# Substitutions in a nanobody directed at MJ0754

An aspartate stood out on the helical surface of MJ0754, an uncharacterized protein from Methanocaldococcus jannaschii: two loops of the starting nanobody met on it, one bringing an arginine and the other a tyrosine. All structures and outcomes here were computed, not measured.

Target sequence: MLEYISSLPKQPISEEEKEGLIEMREEEKLARDVYLTLYNKWKLQIFKNIAESEQTHMDAVKYLLEKYNIPDPVKNDSIGVFSNPKFEELYKKLVEKGDKSEVDALKVGATIEDLDIADLEKWINKTDNEDIKFVYENLMKGSRNHMRAFVRMLNNYGSNYTPQYISKEEYEEIISSSTERGMNR

Starting nanobody: QLQLQESGPGLVKPSETLSLTCTVSGGHILHRAGYIGWIRQPPGKGLEWIGHIGYTEKTEYNPSLENRVTISVDTSKNQFSLKLSSVTAADTAVYYCARLGILDLEILHRGQGTLVTVSS

Here is the predicted structure of the unmutated complex.
């Protein structure tokens, strides 16, 4: 992934595009940190596996920050530490809700992937840069796969998830299709 | 500290459109960790959820009202609105705007409410 990204042109970057990279860097960290926290509580392997994927997503966005000489907002990599207080607040709320039961923890996982897809769609529509689009498309593919995994596990618990951020139509398309392959991992 | 304030006419004629505005202060109206919505309490009855709008501006409405209700947001004014068309006496209620939680839709903050009477 990183070698291919390095082969793409370095295009002019807007302040709005920089804002998107900064936001997504910490949003991917939010996902990793919540999943590690819930793994420590519940010991469900899905959380550990997806947290490893989120680290890969964080690293891809970090590469773009370096390529475009943008200061990394992640100054302290510890779990639950964020520069943006909105992500710190969201982390606390999500782990609190996920601490109630395994089903609630899995719903929190689906919630994070739902939000991540919605935010990636927003930022993809605000860039023409090939490297940024490639990274965001791969992150979104990964998040769709994570959503499928969380929803399958919820179904195994006799539960379900209702989309909170993406449309019902997009959600149904995601959960009715098979795992996507490529450079998303 | 988050505060919500309802405003709008207290009297609406049958068949017209009920229109209310909620002004949010002490925090941003759109937030990833919740929803902004409308609830109402008809005389002598419990609270009824009308609908809500989330961070992505995705709306959800009570199915019994969905063909008559619109919720919209103006982020520049930190305000959101309710429009309920074709009102009848059954729509007489105290209307509240509220901050609702993710997943559970728990009422996190609520305005004082405003009475809207539908009468000729």
């Amino acid at each position: 992934m990183l070698e291919y990204i390095s082969s793409l042109p370095k295009q002019p970057i807007s302040e709005e595009e920089k804002e998107g990279l900064i936001e997504m860097r910490e949003e991917e960290k939010l996902a990793r940190d919540v999943y590690l926290t819930l793994y420590n509580k519940w010991k469900l392997q899905i959380f550990k596996n997806i947290a490893e994927s989120e680290q890969t997503h964080m690293d891809a966005v970090k590469y773009l920050l370096e390529k475009y000489n943008i200061p990394d907002p992640v100054k302290n990599d510890s779990i639950g530490v964020f520069s943006n207080p909105k992500f710190e607040e969201l982390y606390k709320k999500l782990v609190e809700k996920g601490d109630k039961s395994e089903v609630d923890a899995l719903k929190v996982g689906a919630t994070i992937e739902d939000l991540d897809i919605a935010d990636l769609e927003k930022w993809i529509n605000k860039t023409d840069n090939e490297d940024i689009k490639f990274v965001y498309e791969n992150l979104m593919k990964g998040s769709r796969n994570h959503m499928r995994a969380f929803v399958r596990m919820l179904n195994n618990y006799g539960s379900n998830y209702t989309p909170q951020y993406i449309s019902k139509e997009e959600y149904e398309e995601i959960i009715s299709s098979s795992t996507e392959r490529g450079m998303n991992r | 500290q988050l505060q919500l304030q309802e405003s709008g006419p207290g009297l609406v004629k049958p068949s017209e459109t009920l229109s209310l505005t909620c002004t949010v202060s002490g925090g941003h109206i759109l937030h990833r960790a919740g929803y902004i919505g409308w609830i109402r309490q008809p005389p002598g009855k419990g609270l009824e959820w009308i609908g809500h709008i989330g961070y992505t501006e995705k709306t959800e409405y009570n199915p019994s009202l969905e063909n008559r209700v619109t919720i919209s947001v103006d982020t520049s004014k930190n305000q959101f609105s309710l429009k309920l068309s074709s009102v009848t006496a059954a729509d007489t209620a105290v209307y509240y705007c509220a901050r609702l939680g993710i997943l559970d839709l728990e009422i996190l903050h609520r305005g004082q409410g405003t009475l809207v009477t539908v009468s000729s």

Numbering runs sequentially along each chain, without an antibody scheme. That aspartate, Asp119, joined target Glu23 and Glu27 in forming salt bridges with binder Arg32 in CDR1. From CDR2, binder Tyr55 hydrogen-bonded to Asp119, while CDR3 lay against target Lys97. Each candidate was built on and compared with the reference, the best design up to that point.

## L30N/G101D/L103F

The binder bearing L30N/G101D/L103F was predicted to hold the target better than the start, and became the reference. In CDR1, Asn30 hydrogen-bonded to target Glu89 and the Lys86 backbone, where leucine had made no lasting contact. In CDR3, Asp101 added a salt bridge to target Lys93. Leu103 had touched target Lys97 and Gln164, whereas the larger Phe103 rested against Lys93, Leu94, Lys97 and Val108. Binder Asp104 and Glu106 lost their bridges to Lys97. No single substitution could be credited.

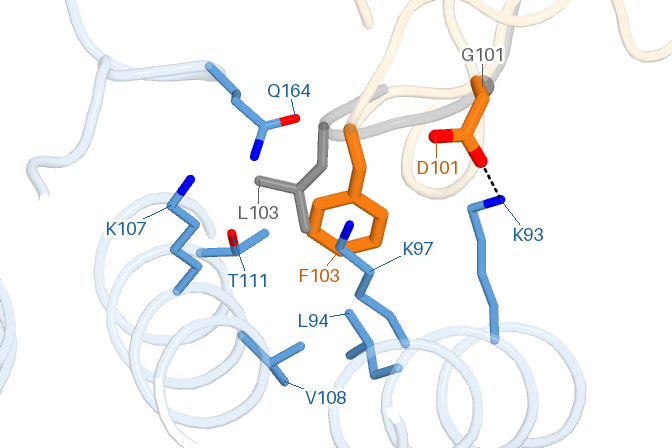
L103F and G101D near target Lys93, Leu94, Lys97 and Val108, with old side chains gray, new ones orange and target residues blue. Only one of the repeated predictions is pictured each time, with dashes for its possible hydrogen bonds; the description keeps to bonds found in a majority of the models.

## Y55F/E60D

With Y55F/E60D, predicted binding moved sharply downward, and the reference stood. Binder Tyr55 had nestled against target Leu115 and Tyr165 and hydrogen-bonded to Asp119 and Lys122. Phenylalanine, lacking the hydroxyl, only grazed this patch. Position 60, also in CDR2, made no stable contact either way, so the missing hydroxyl was the likelier cause.

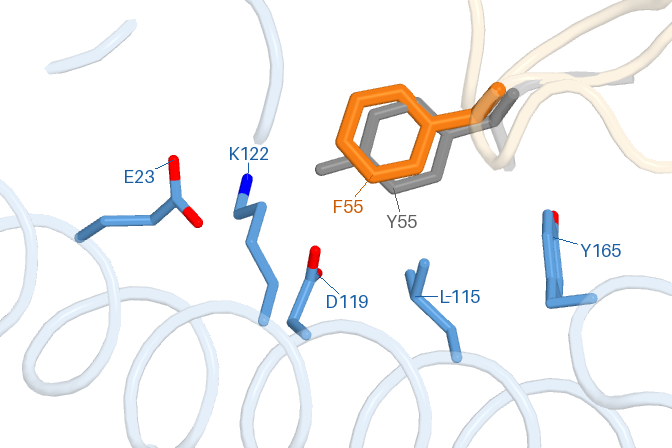
Y55F beside target Leu115, Asp119, Lys122 and Tyr165.

## L105K

Modelled binding went down slightly with L105K, which was set aside. Neither side chain at this CDR3 position steadily engaged the target, so the contacts offered no explanation.

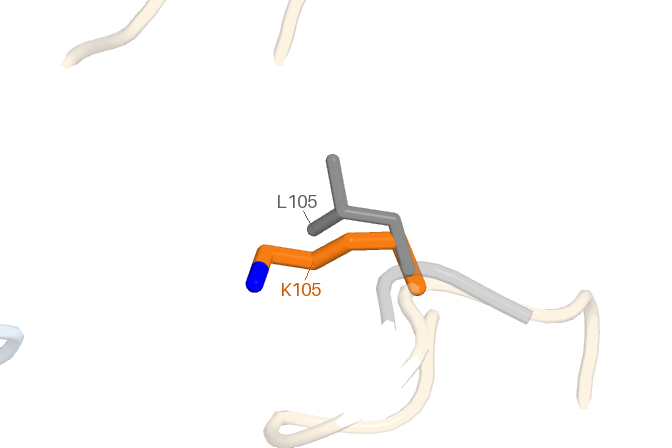
L105K, with no target residue near enough to draw.

## H28S/I102L/L108E

The expected effect of H28S/I102L/L108E was neither stronger nor weaker binding, and the reference was kept. Ser28 in CDR1 brushed target Lys86. In CDR3, Leu102 leaned on target Gln164 where isoleucine had met Lys93, and Glu108 turned a glancing contact with Lys93 into a salt bridge. The new charge pair brought no net gain in this combination.

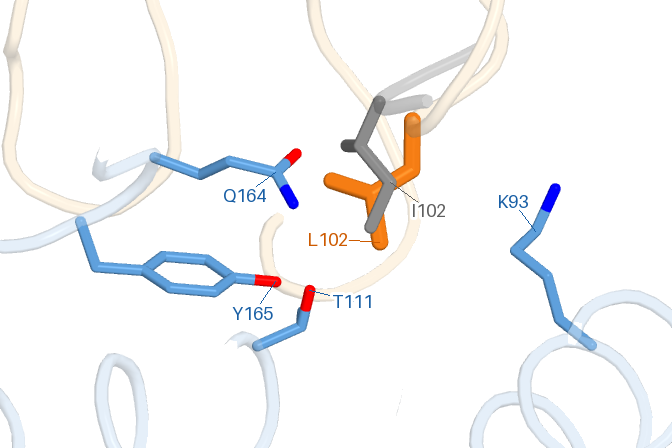
I102L among target Lys93, Thr111, Gln164 and Tyr165.

## I36W

I36W was predicted to leave the nanobody less able to bind, and was dropped. Neither residue at this CDR1 position had a stable target contact, but binder Asn30 lost its hydrogen bonds while His31 took up target Glu89. The bulky tryptophan may have reshaped the loop.

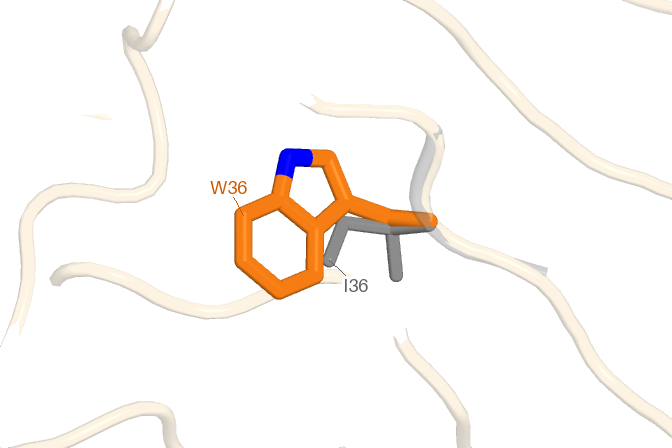
I36W, with no target residue within drawing distance.

## A33D/Y55E/F103D

The candidate carrying A33D/Y55E/F103D was computed to bind far worse than the reference, and was discarded. It adopted a different pose. Asp33 in CDR1 lost alanine's light contacts, Glu55 left the target's Asp119 patch and merely skimmed Gln45, and Asp103 paired with target Arg185, away from Leu94. Replacing two packed rings with acids, one beside an acidic patch, plausibly made the original pose untenable.

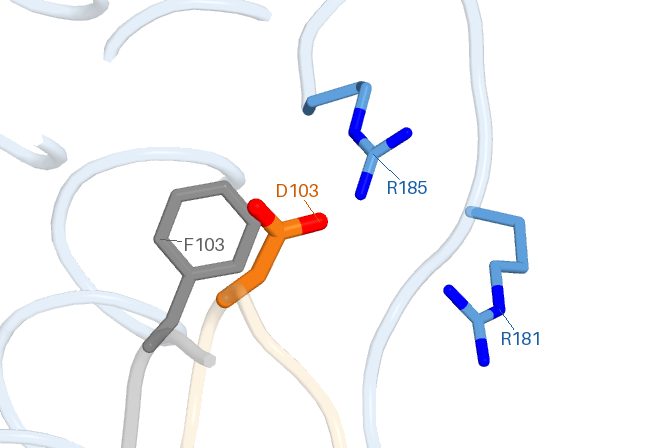
F103D near target Arg181 and Arg185, with the old binder laid onto the new pose.

## Y35N

For Y35N, the direction of predicted binding was downward, so tyrosine stayed. Tyr35 in CDR1 had hydrogen-bonded to target Gln164, which the shorter asparagine hardly reached. Binder Asn30 also lost its hydrogen bonds, suggesting a wider shift in the loop.

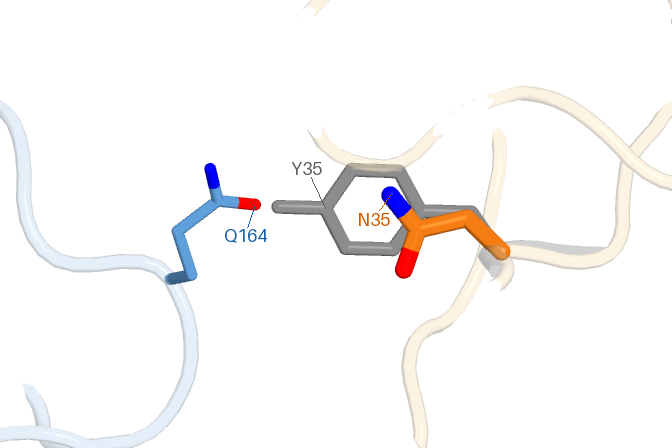
Y35N beside target Gln164.

## Y35S

Computed binding went down with Y35S, and the reference again stood. Serine had no steady contact with target Gln164, although binder Ala33 gained one with Glu89. A hydroxyl on a short side chain apparently could not replace tyrosine's reach or bulk.

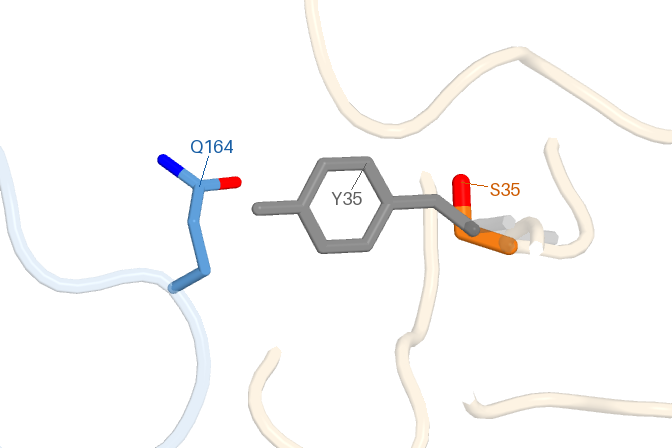
Y35S beside target Gln164.

## N30Q

The predicted effect of N30Q was to leave binding about the same, and it was not adopted. Gln30, one methylene longer, lost asparagine's contacts with target Lys86 and Glu89, while binder Arg32 and Lys58 gained packing against Phe87 and Tyr165, respectively. The Asn30 hydrogen bonds therefore seemed dispensable, a caution against blaming earlier declines on their loss.

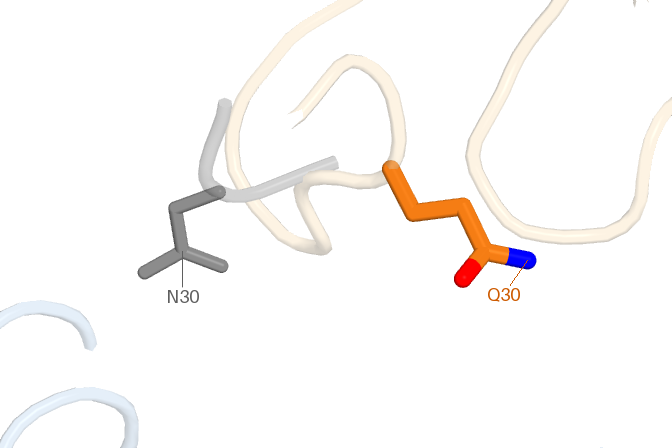
N30Q, with the old binder laid onto the new pose and no target residue close enough to draw.

## T56M

T56M was predicted to leave the nanobody slightly better able to bind, and entered the reference. Thr56 in CDR2 had touched target Tyr165 and hydrogen-bonded to its backbone. Methionine instead lay against target Ala118 and Lys122, and binder Tyr35 lost its bond to Gln164. Packing by the longer, nonpolar side chain may have just outweighed these losses.

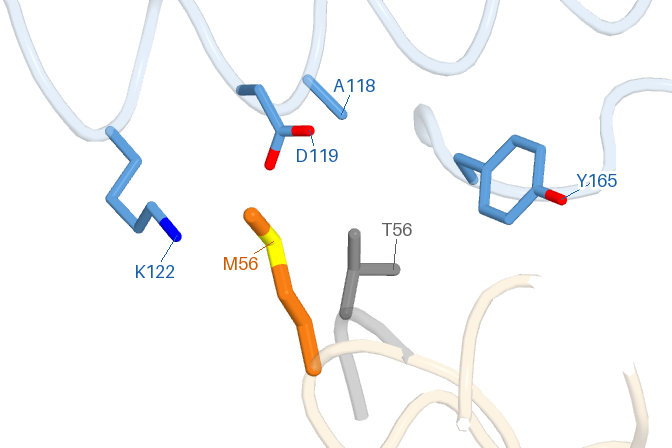
T56M among target Ala118, Asp119, Lys122 and Tyr165.

## M56T/I102L/L105K

The binder bearing M56T/I102L/L105K was modelled as binding about as well as the reference, which was retained. Thr56 regained the target's Tyr165 backbone, and binder Tyr35 regained Gln164. Leu102 kept isoleucine's contacts with target Lys93 and Gln164, while Lys105 only brushed the latter. Small effects may have cancelled.

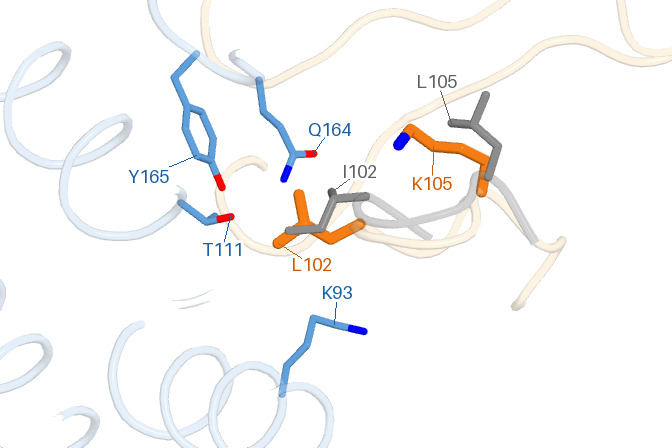
I102L and L105K near target Lys93, Thr111, Gln164 and Tyr165.

## I102L/L105K/L108E

With I102L/L105K/L108E, predicted binding edged upward, and this candidate became the reference. Leu102 and Lys105 behaved as in the preceding candidate, but Met56 remained and Glu108 formed a salt bridge with target Lys93. Binder Ala33 also met Lys93, and Tyr35 recovered Gln164. The bridge may have helped, although it had brought no net gain in H28S/I102L/L108E.

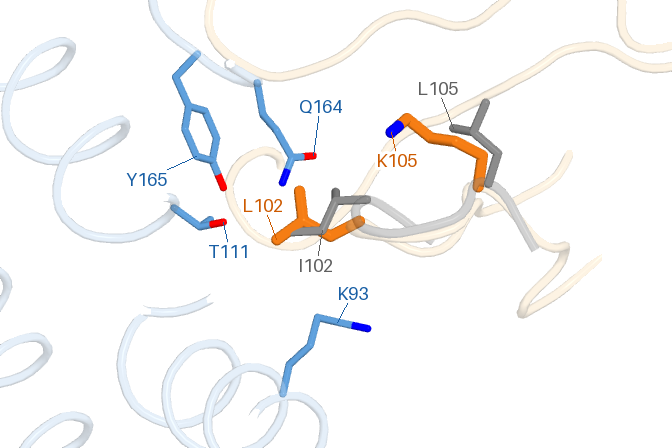
I102L and L105K with target Lys93, Thr111, Gln164 and Tyr165.

## G34A/Y35H/I36W

Modelled binding fell with G34A/Y35H/I36W, and these CDR1 changes were not kept. His35 scarcely reached target Gln164, tyrosine's hydrogen-bond partner, while positions 34 and 36 still made no stable contact. Binder His31 again replaced Asn30 at target Glu89. The single substitutions cast suspicion on positions 35 and 36, but the contributions could not be separated.

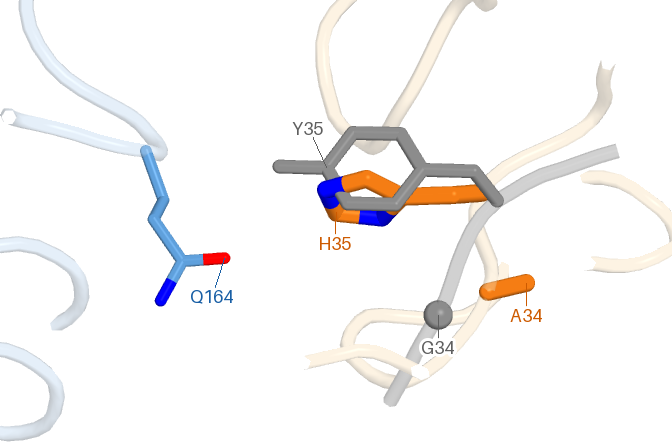
Y35H and G34A near target Gln164.

## R32Y/Y35Q

The expected effect of R32Y/Y35Q was essentially unchanged binding, so the reference stayed. Tyr32 replaced arginine's salt bridges to target Glu23 and Asp119 with hydrogen bonds, kept the packing against Leu90 and Leu115, and added Phe87. It also removed a positive charge near target Lys122. Gln35 lost the bond to target Gln164. A gain at position 32 may have offset a loss at 35, but neither was tested alone.

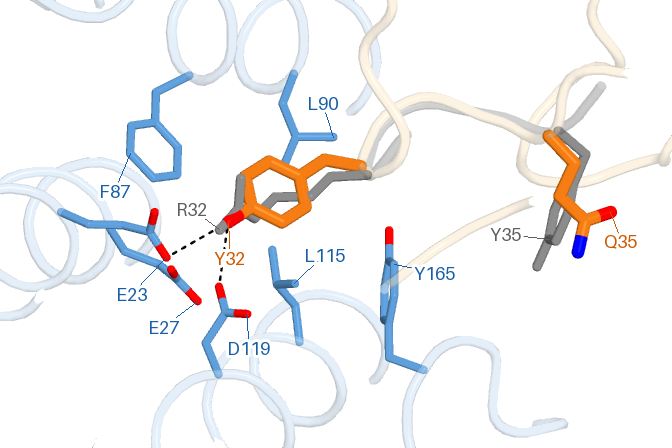
R32Y and Y35Q among target Glu23, Phe87, Leu90, Leu115, Asp119 and Gln164.

## G34A/M56T

G34A/M56T was predicted to leave the nanobody better able to bind, and both were kept. Thr56 exchanged methionine's packing for the hydrogen bond to the target's Tyr165 backbone. Ala34, like glycine, had no lasting contact, but binder His28 now met target Lys86, and binder Arg99 bridged to Glu89, albeit near the like-charged Lys93. Alanine may have steadied CDR1 by restricting its backbone, though no candidate isolated it.

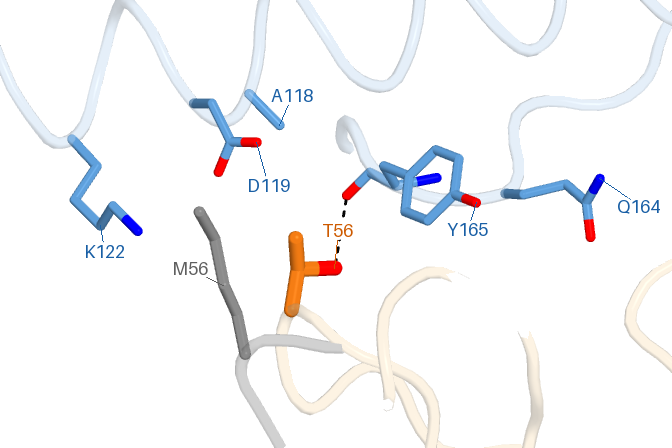
M56T among target Ala118, Lys122, Gln164 and Tyr165.

## The final design and the target's preferences

That last candidate was the best overall, with far better predicted binding than the start and a confidently modelled interface. It carried L30N/G34A/G101D/I102L/L103F/L105K/L108E.

Final nanobody: QLQLQESGPGLVKPSETLSLTCTVSGGHINHRAAYIGWIRQPPGKGLEWIGHIGYTEKTEYNPSLENRVTISVDTSKNQFSLKLSSVTAADTAVYYCARLDLFDKEIEHRGQGTLVTVSS

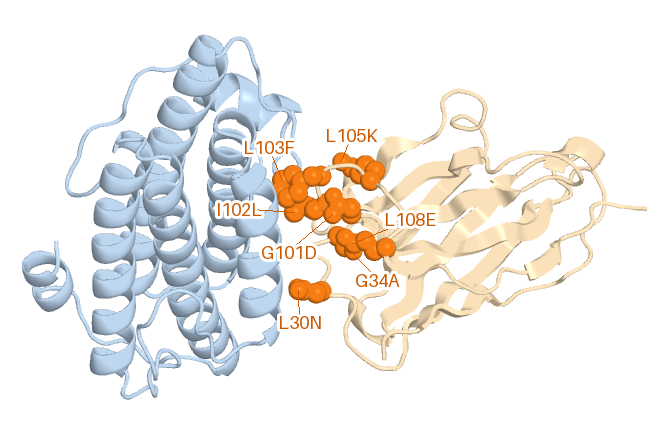
The final complex, with the target pale blue, the binder pale orange and side chains differing from the start as orange spheres.

The predictions favored side chains that could both pack and make polar bonds around target Asp119 and Leu115: tyrosine at binder position 55 and arginine at 32, where tyrosine was a possible alternative. Along the target's Gln164–Tyr165 loop, they favored tyrosine at 35 and accepted threonine or methionine at 56, depending on the accompanying substitutions.

In CDR3, the favored combinations placed Phe103 against target Leu94 and Lys97, and acids at 101 and 108 beside target Lys93. These residues, like Ala34, earned support only in groups. Binder position 30 accepted either amide side chain.

The predictions argued against removing the hydroxyl at 55, replacing the interface rings with acids, putting small polar residues at 35, or placing tryptophan at 36, even though that position made no steady contact with the target.